# Side-chain substitutions in a nanobody against a bacterial periplasmic protein

The target was a periplasmic protein from Enterobacterales, annotated as containing a protein prenyltransferase domain.

Target sequence: MQDKSRQDDAIVAFQNFIKKYPDSTYQPNANYWLGQLNYNKGKKDDAAYYFASVVKNYPKSPKAADAMYKVGVIMQDKGDTAKAKAVYQQVINKYPGTDGAKQAQKRLNAM

Starting nanobody, numbered sequentially along the chain: QVQLVETGGGLVQPGGSLRLSCTASGFTLSDSYDNWVRQAPGKGLEWLSGILVEDGFTYYVDSVKGRFTISRDNAKNTLYLQMNSLQPDDTAVYFCARLELSDGGDDELREYWGQGTQVTVSS

In silico complex, binder last:
Amino acid sequence: MQDKSRQDDAIVAFQNFIKKYPDSTYQPNANYWLGQLNYNKGKKDDAAYYFASVVKNYPKSPKAADAMYKVGVIMQDKGDTAKAKAVYQQVINKYPGTDGAKQAQKRLNAM
Amino acid sequence: QVQLVETGGGLVQPGGSLRLSCTASGFTLSDSYDNWVRQAPGKGLEWLSGILVEDGFTYYVDSVKGRFTISRDNAKNTLYLQMNSLQPDDTAVYFCARLELSDGGDDELREYWGQGTQVTVSS
Repeated sequence: MQDKSRQDDAIVAFQNFIKKYPDSTYQPNANYWLGQLNYNKGKKDDAAYYFASVVKNYPKSPKAADAMYKVGVIMQDKGDTAKAKAVYQQVINKYPGTDGAKQAQKRLNAM
Repeated sequence: QVQLVETGGGLVQPGGSLRLSCTASGFTLSDSYDNWVRQAPGKGLEWLSGILVEDGFTYYVDSVKGRFTISRDNAKNTLYLQMNSLQPDDTAVYFCARLELSDGGDDELREYWGQGTQVTVSS
């Protein structure tokens, strides 16, 4: 069973990291962690914000394709099917050959 | 599949030092956020310190800052806690804990705990 108190502590640690070390090469990973932690807690809007931040601010990061894919997943979970499809197509177009693009294609094929 | 094993606990006098180790075995996926957590007798869990992978960024609660140092040896997949200036109220079972993100796609957070190692600080 997940310990929600520990995930709250992790969120605080990564938020502090992002503020304290704005030039760290770990910024994309920290934002991705915040995306996933908030998603796991059911905070979909916060999760989408942090995943989108990876894409916007760190488009060349190895995390960027996966982060954009996660934005699509969140849009689909919220019932915004048109937006989710558009996001999945963007993953495929912008990050061809990545695991994120493969997952985005799989989602599109099932829709 | 990851197993965490703590070692290095024991009995120490006030003012003494101990170094705890936590070795991970099994398949390890990508990024992790590793922590030391303790539980004093009759008390809840207290998150003491964490280390973010690769950058070496460390986090400490105020009660141990300056006395405890977290570190990680990625080649040995081992997390350490150096504990100096130990006092009786540091007496607890000490656990290592790991949050992992798997690579790619629809990864989920995975949470692993060791079984703990006893630290007793006593005159």

All structures and binding outcomes described here were computed, not measured.

## L101D

Replacing Leu101 in the nanobody's CDR3 loop with aspartate gave a poorer predicted binder than the starting design. Neither could be placed reliably on the target, so no contacts explained the cost of trading a hydrophobic side chain for a charged one.

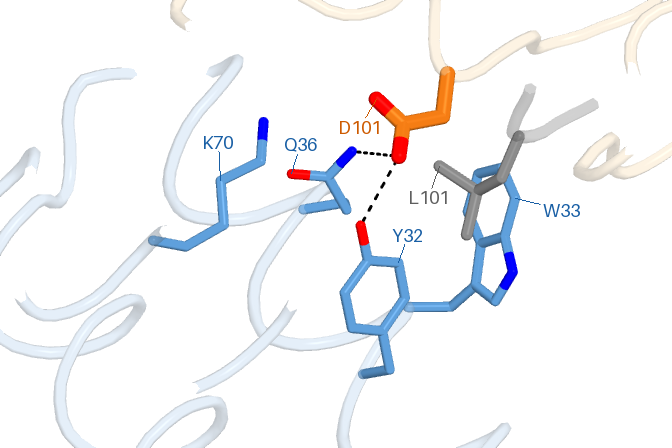
L101D, with the old side chain in gray, the new one in orange, and target Tyr32, Trp33, Gln36 and Lys70 in blue. Throughout, dashed lines are the polar contacts of just the one model drawn; the discussion ignores those that don't recur across predictions.

## F57L

Computed binding went down with F57L in CDR2. Leucine kept the position hydrophobic but gave up the flat aromatic ring. The ring may have mattered, although both complexes were too uncertain to show how.

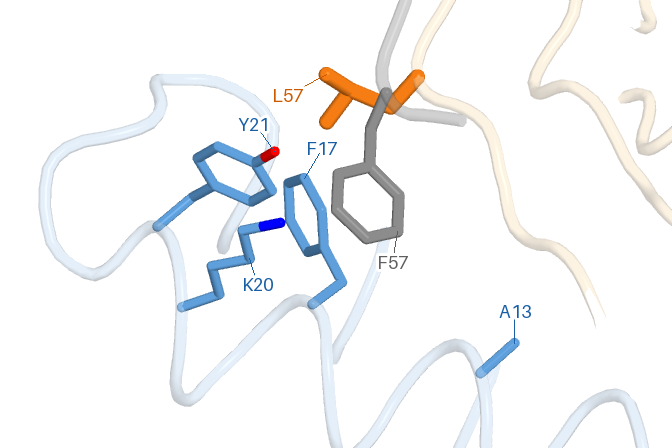
F57L with target Ala13, Phe17, Lys20 and Tyr21.

## F57Y+L99E

The variant combining F57Y in CDR2 with L99E in CDR3 was predicted to bind worse, and the starting design remained the running best. One substitution added a hydroxyl to a ring, and the other made a hydrophobic position acidic. Their effects could not be separated, and there was no dependable binding geometry to consult.

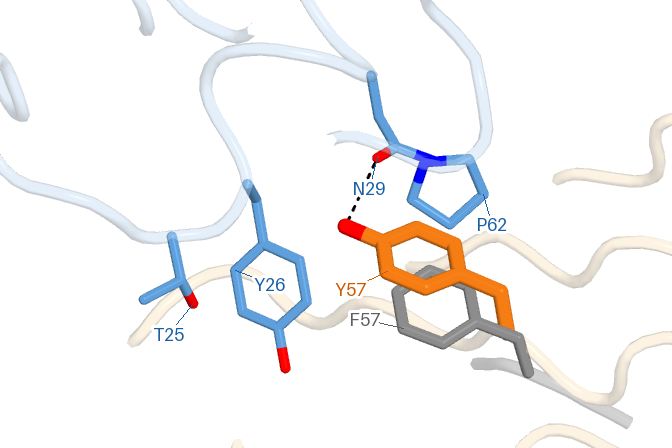
F57Y with target Thr25, Tyr26, Asn29 and Pro62, the old binder superimposed on the new pose.

## D107G

D107G in CDR3 produced a better predicted binder, which became the running best. The nanobody now took a well-defined position on the target, with the backbone of Gly107 hydrogen-bonded to target Lys70. An aspartate might have seemed the natural partner for a lysine, but a small, uncharged residue plausibly let the main chain approach more closely.

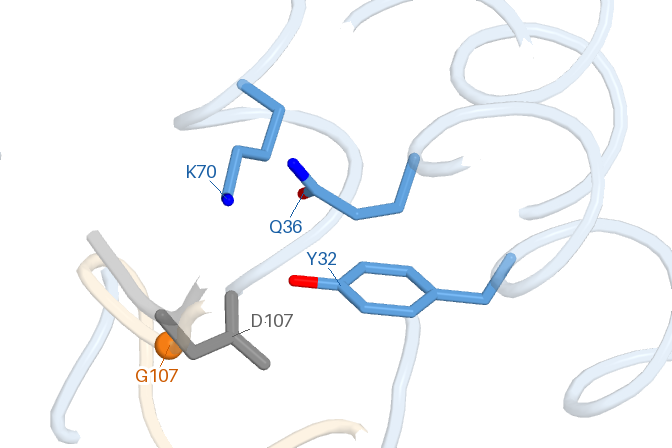
D107G with target Tyr32, Gln36 and Lys70.

## D55P+L101P

With prolines at both CDR2 position 55 and CDR3 position 101, computed binding went down sharply. In the running best, Asp55 had rested against target Tyr26, and Leu101 against target Tyr32, Trp33 and Gln36. The variant had no reliable placement. Proline restricts the backbone and removes an amide hydrogen, so either loop could have been distorted, and losing the leucine's packing may have added to the cost.

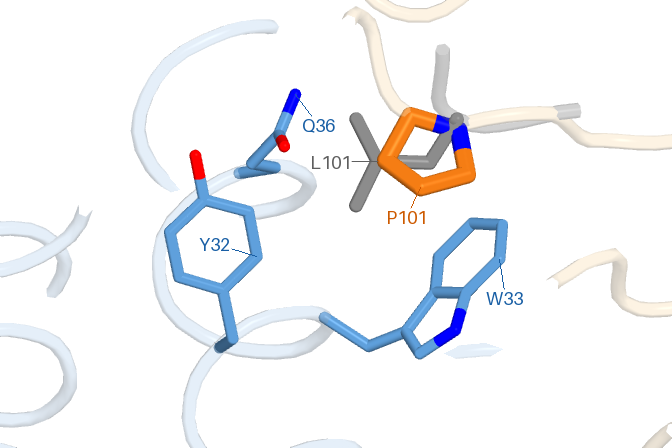
L101P with target Tyr32, Trp33 and Gln36.

## D55S+G105P

D55S+G105P was predicted to bind far better, and both substitutions were carried forward. In CDR2, Ser55 lay against target Tyr26 as the aspartate had. In CDR3, Gly105 had made backbone hydrogen bonds to target Asp66 and Asp99, whereas Pro105 nestled among target Asp66, Tyr69, Asp99, Gly100 and Gln103.

Elsewhere, binder Phe95 and Trp113 gained contact with target Met1, and binder Leu99 with target Gln7, while binder Asp31 lost a salt bridge to target Lys63. A proline that both fitted this helical surface and stiffened the loop was a plausible explanation, but neither substitution was tested alone.

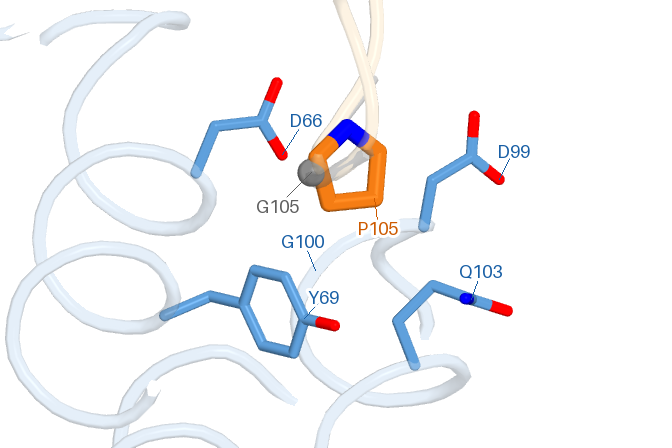
G105P with target Asp66, Tyr69, Asp99, Gly100 and Gln103.

## G104E

G104E in CDR3 made a far poorer predicted binder. Gly104 had only grazed target Tyr32 and Asp66, and the glutamate found no lasting partner. Neighboring binder Asp103 lost its salt bridge to target Lys63. New contacts did not compensate: binder Tyr33 met target Trp33, and binder Asp106 lay against target Tyr69 and paired with target Arg107. The loop probably had to shift to accommodate a side chain, perhaps also repelled by target Asp66.

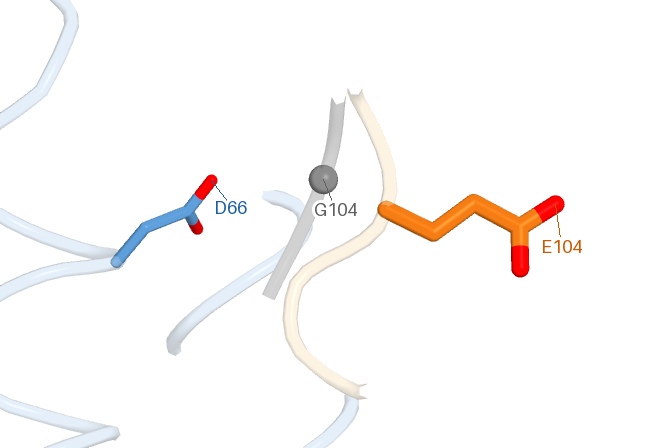
G104E with target Asp66.

## P105K

Computed binding fell steeply when binder Pro105 became lysine. The proline had fitted against target Asp66, Tyr69, Asp99, Gly100 and Gln103, and without it the complex was no longer well defined. Although the aspartates offered opposite charge to a lysine, the result suggested that a compact, rigid shape mattered more here.

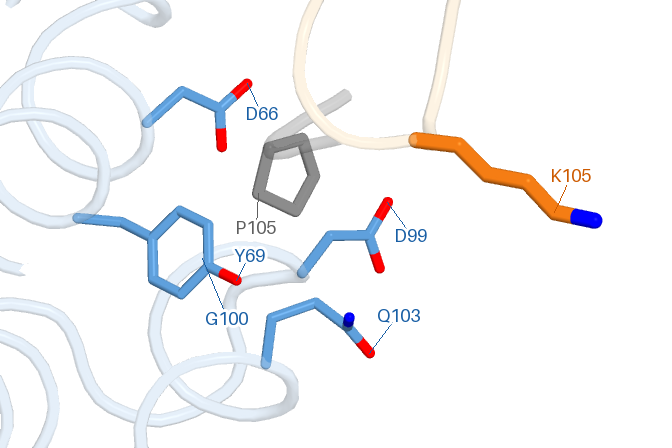
P105K superimposed on the earlier design's pose, with target Asp66, Tyr69, Asp99, Gly100 and Gln103.

## L52I

The CDR2 variant L52I was predicted to bind better and became the running best. Leu52 had touched target Phe14 and Phe17, and Ile52 kept those contacts while also reaching target Tyr26. The two side chains are isomers, so the gain probably came from shape, with a branch nearer the backbone suiting this aromatic cluster.

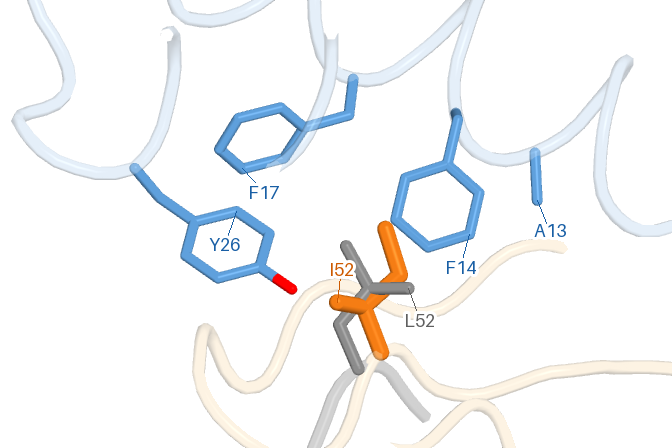
L52I with target Ala13, Phe14, Phe17 and Tyr26.

## Y59T+E111T

Introducing threonines at CDR2 position 59 and CDR3 position 111 gave a much poorer predicted binder. Tyr59 had covered target Val12, Ala13 and Asn16, and Glu111 had lain against target Gln2 and Arg6. The variant could not be positioned with confidence. Both substitutions shortened side chains facing the target's N-terminal stretch, and either or both could have been responsible.

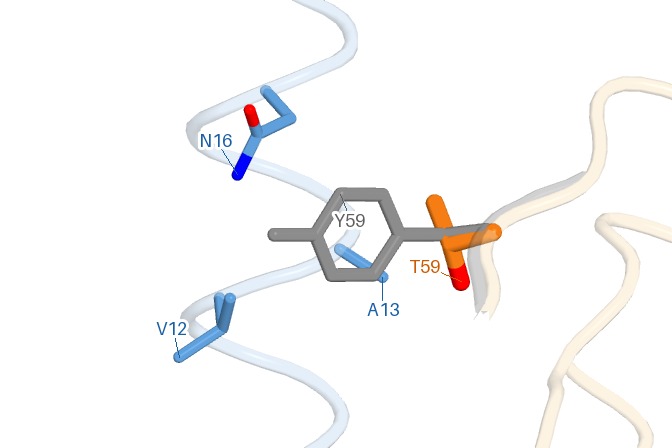
Y59T superimposed on the earlier design's pose, with target Val12, Ala13 and Asn16.

## Y59I+L109I

Computed binding went up with Y59I+L109I, and both isoleucines joined the running best. In CDR2, Ile59 retained the tyrosine's contacts with target Ala13 and Asn16 but not Val12. In CDR3, Ile109 retained the leucine's contacts with target Trp33, Gln36 and Leu37 but not Asn40. Since neither gained a partner, the contacts did not explain the improvement. A less mobile, β-branched hydrophobic side chain may have fitted more snugly at one site or both.

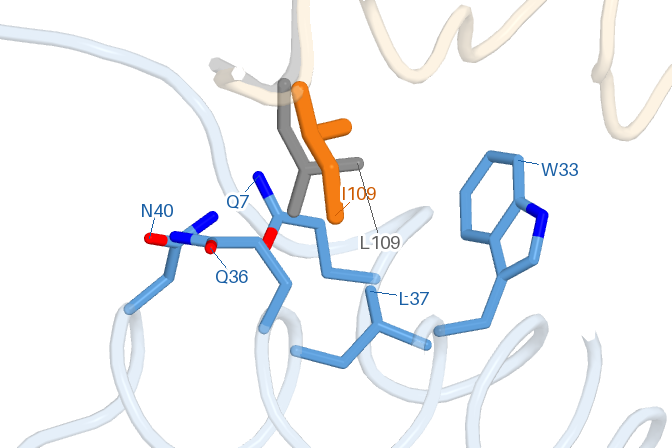
L109I with target Gln7, Trp33, Gln36, Leu37 and Asn40.

## E100S

E100S in CDR3 left computed binding essentially unchanged and was not kept. Glutamate and serine alike only brushed target Trp33, which suggested that the interface depended little on the length or charge of this side chain.

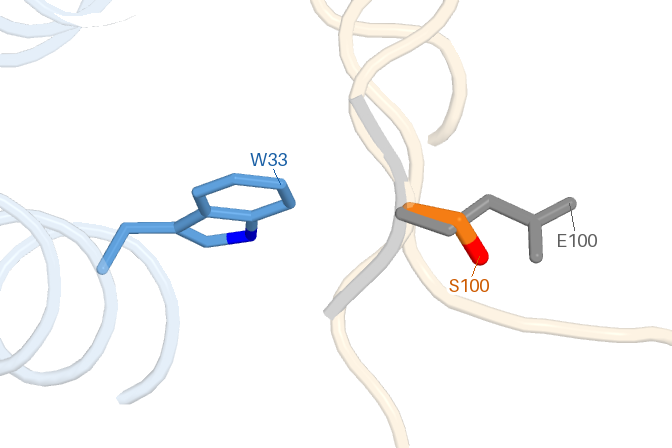
E100S with target Trp33.

## Y33P+I109F

The variant pairing Y33P in CDR1 with I109F in CDR3 was predicted to bind far worse. Binder Tyr33 had sat against target Ala10, Ala13 and Phe14, and binder Ile109 against target Trp33, Gln36 and Leu37. No trustworthy arrangement of the complex remained. The proline removed an aromatic ring and may have bent CDR1, while the phenylalanine may have been too bulky for its site, but their shares of the loss were unresolved.

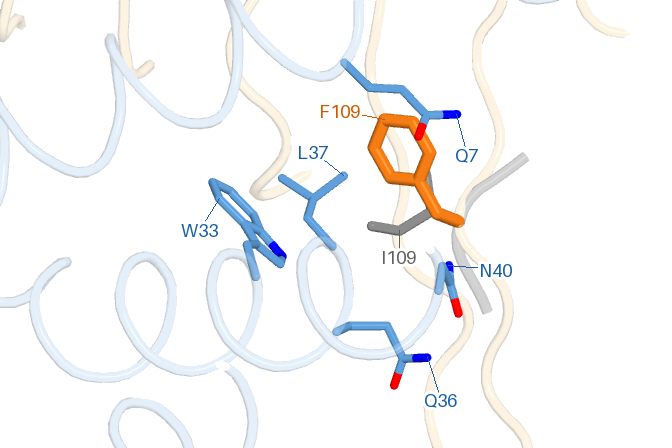
I109F with target Gln7, Trp33, Gln36, Leu37 and Asn40.

## Y33A+G104Y

Y33A+G104Y sent computed binding far down. Alanine lacked the ring that binder Tyr33 had laid on target Ala10, Ala13 and Phe14, and a large side chain now stood where Gly104 had skimmed target Tyr32 and Asp66. The nanobody's placement became uncertain. Lost packing in CDR1, crowding in CDR3, or both could have accounted for the result.

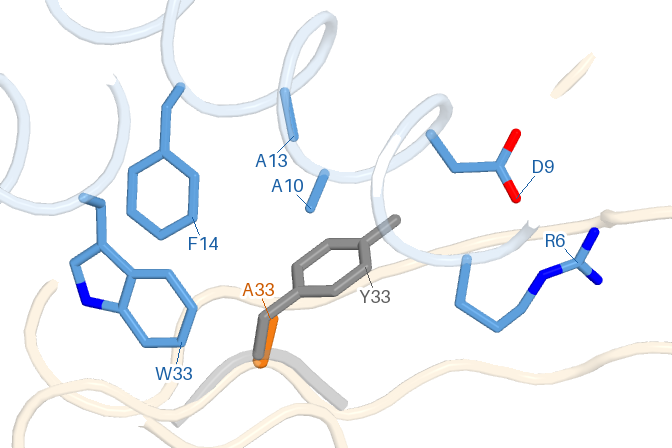
Y33A superimposed on the earlier design's pose, with target Arg6, Asp9, Ala10, Ala13, Phe14 and Trp33.

## S32A+S55E

With S32A in CDR1 and S55E in CDR2, the nanobody was predicted to bind about as well as the running best, which was retained. Ala32, like the serine, made only glancing contact with target Trp33. Glu55 lay against target Phe17 and Tyr26 just as Ser55 did, and binder Ile59 picked up a contact with target Val12. Unless their effects cancelled, both substituted positions appeared tolerant.

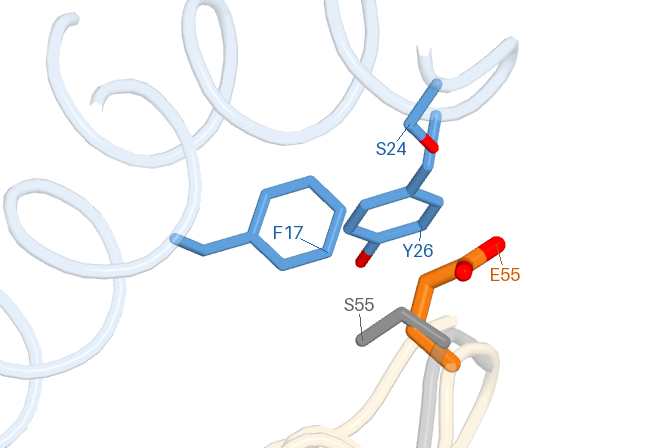
S55E with target Phe17, Ser24 and Tyr26.

## F57Y+G107A

F57Y+G107A was neither a clearly better nor a clearly poorer predicted binder, and it was not carried forward. Tyr57 kept the phenylalanine's contacts with target Asn16, Phe17 and Tyr21. Ala107 preserved the backbone hydrogen bond to target Lys70 and added contact with target Tyr32. Position 107 thus seemed to have room for a methyl group, with no strict need for glycine.

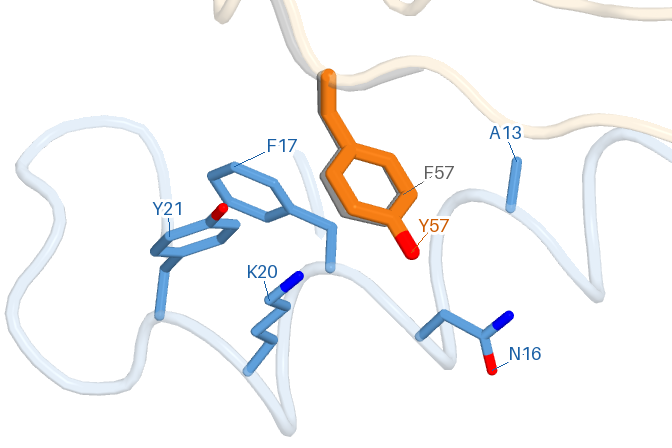
F57Y with target Ala13, Asn16, Phe17, Lys20 and Tyr21.

## I109S

Serine in place of binder Ile109 made a far poorer predicted binder. It formed a hydrogen bond to target Asn40 but gave up the isoleucine's packing against target Trp33, Gln36 and Leu37. Binder Leu99 also lost touch with target Gln7, while binder Leu45 and Phe95 gained contact with target Met1. A polar bond apparently could not replace hydrophobic cover over the target's tryptophan and leucine.

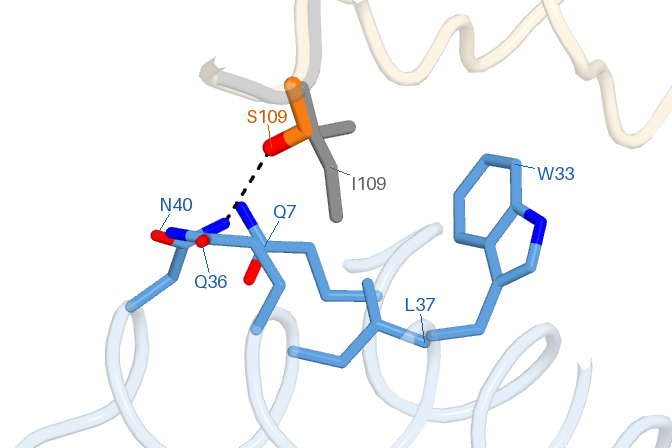
I109S with target Gln7, Trp33, Gln36, Leu37 and Asn40.

## P105H

Computed binding went down with P105H. The histidine still lay against target Tyr69, Asp99 and Gln103, and it hydrogen-bonded to Asp99 through both backbone and side chain, but the proline's contacts with target Asp66 and Gly100 were gone. Binder Asp106 lost its hydrogen bonds to target Tyr69 and Gln103, and the backbone bond to target Lys70 moved from binder Gly107 to Asp106. These shifts suggested that proline had also held its neighbors in register.

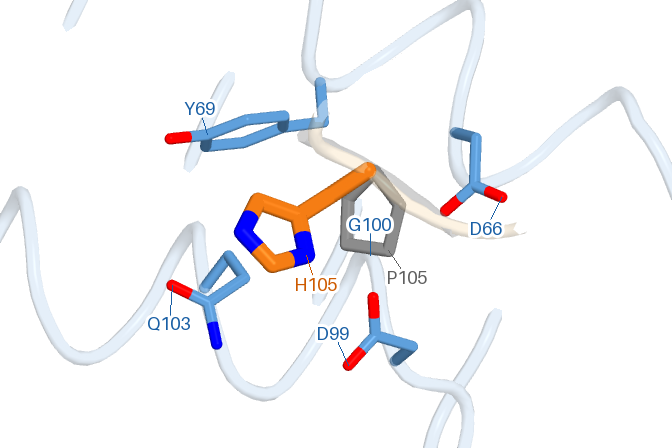
P105H with target Asp66, Tyr69, Asp99, Gly100 and Gln103.

## F57Y

On its own, F57Y made no appreciable difference to computed binding, so phenylalanine stayed. Either ring rested against target Asn16, Phe17 and Tyr21, and the hydroxyl found no new partner. This pointed to L99E as the likelier cause of the loss with F57Y+L99E, although that pair had been tested in a different background.

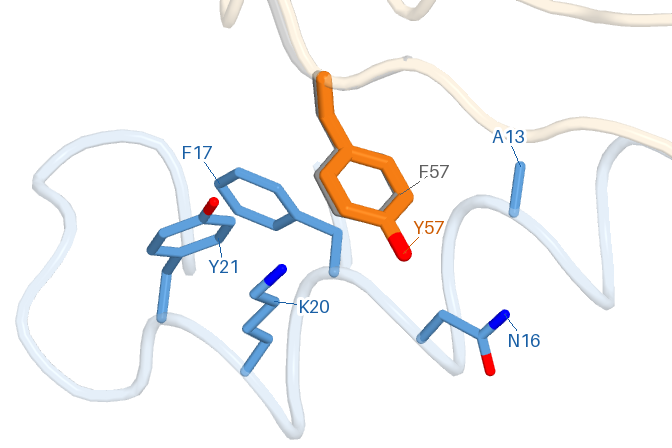
F57Y with target Ala13, Asn16, Phe17, Lys20 and Tyr21.

## L52I+D55S+Y59I+G105P+D107G+L109I

The best design overall carried these six substitutions and was predicted to bind far better than the starting nanobody, with a confidently modelled interface.

Final sequence: QVQLVETGGGLVQPGGSLRLSCTASGFTLSDSYDNWVRQAPGKGLEWLSGIIVESGFTIYVDSVKGRFTISRDNAKNTLYLQMNSLQPDDTAVYFCARLELSDGPDGEIREYWGQGTQVTVSS

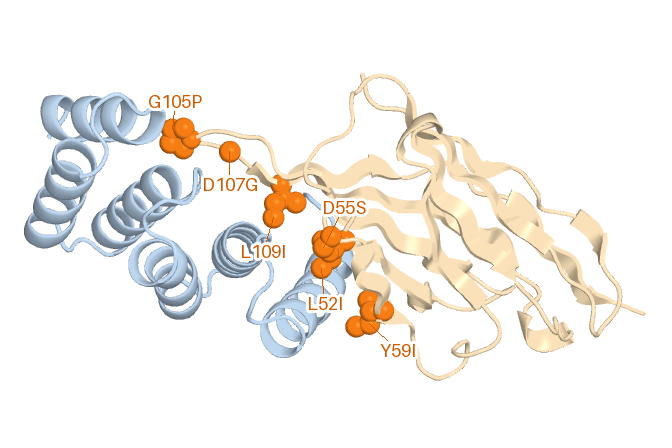
The whole final complex, with the target in pale blue, the binder in pale orange, and side chains that differ from the start as orange spheres.

## What the predictions favored for this target

The predictions favored hydrophobic side chains on the target's helical faces. Binder Leu99, Leu101 and Ile109 gathered around target Trp33, and medium-sized aliphatic residues seemed to suit these positions. Around target Ala13, Phe14 and Phe17, the preferred set was isoleucine at binder position 52, phenylalanine or tyrosine at 57, and, on the evidence of paired substitutions only, tyrosine at 33 and isoleucine at 59.

In the middle of CDR3, they favored compact residues: glycine at 104, proline at 105, and glycine or alanine at 107. This arrangement appeared to support the salt bridge from binder Asp103 to target Lys63, the hydrogen bonds from binder Asp106 to target Tyr69 and Gln103, and the backbone bond to target Lys70.

Other modelled contacts were never probed by substitution. Binder Asp31 hydrogen-bonded to target Tyr26, Asn29 and Trp33, and binder Asn35, Val37 and Trp113 lay against target Arg6. Binder positions 32, 55 and 100 seemed to allow some variation.

The changes to avoid were polar or charged replacements for binder Leu101, Ile109 and probably Leu99, loss of the ring at 57, large side chains at 104, lysine or histidine at 105, and aspartate at 107. Prolines at 33, 55 and 101 appeared only in pairs that were far poorer predicted binders. At both 105 and 109, computed binding went down when close packing was traded for new hydrogen bonds.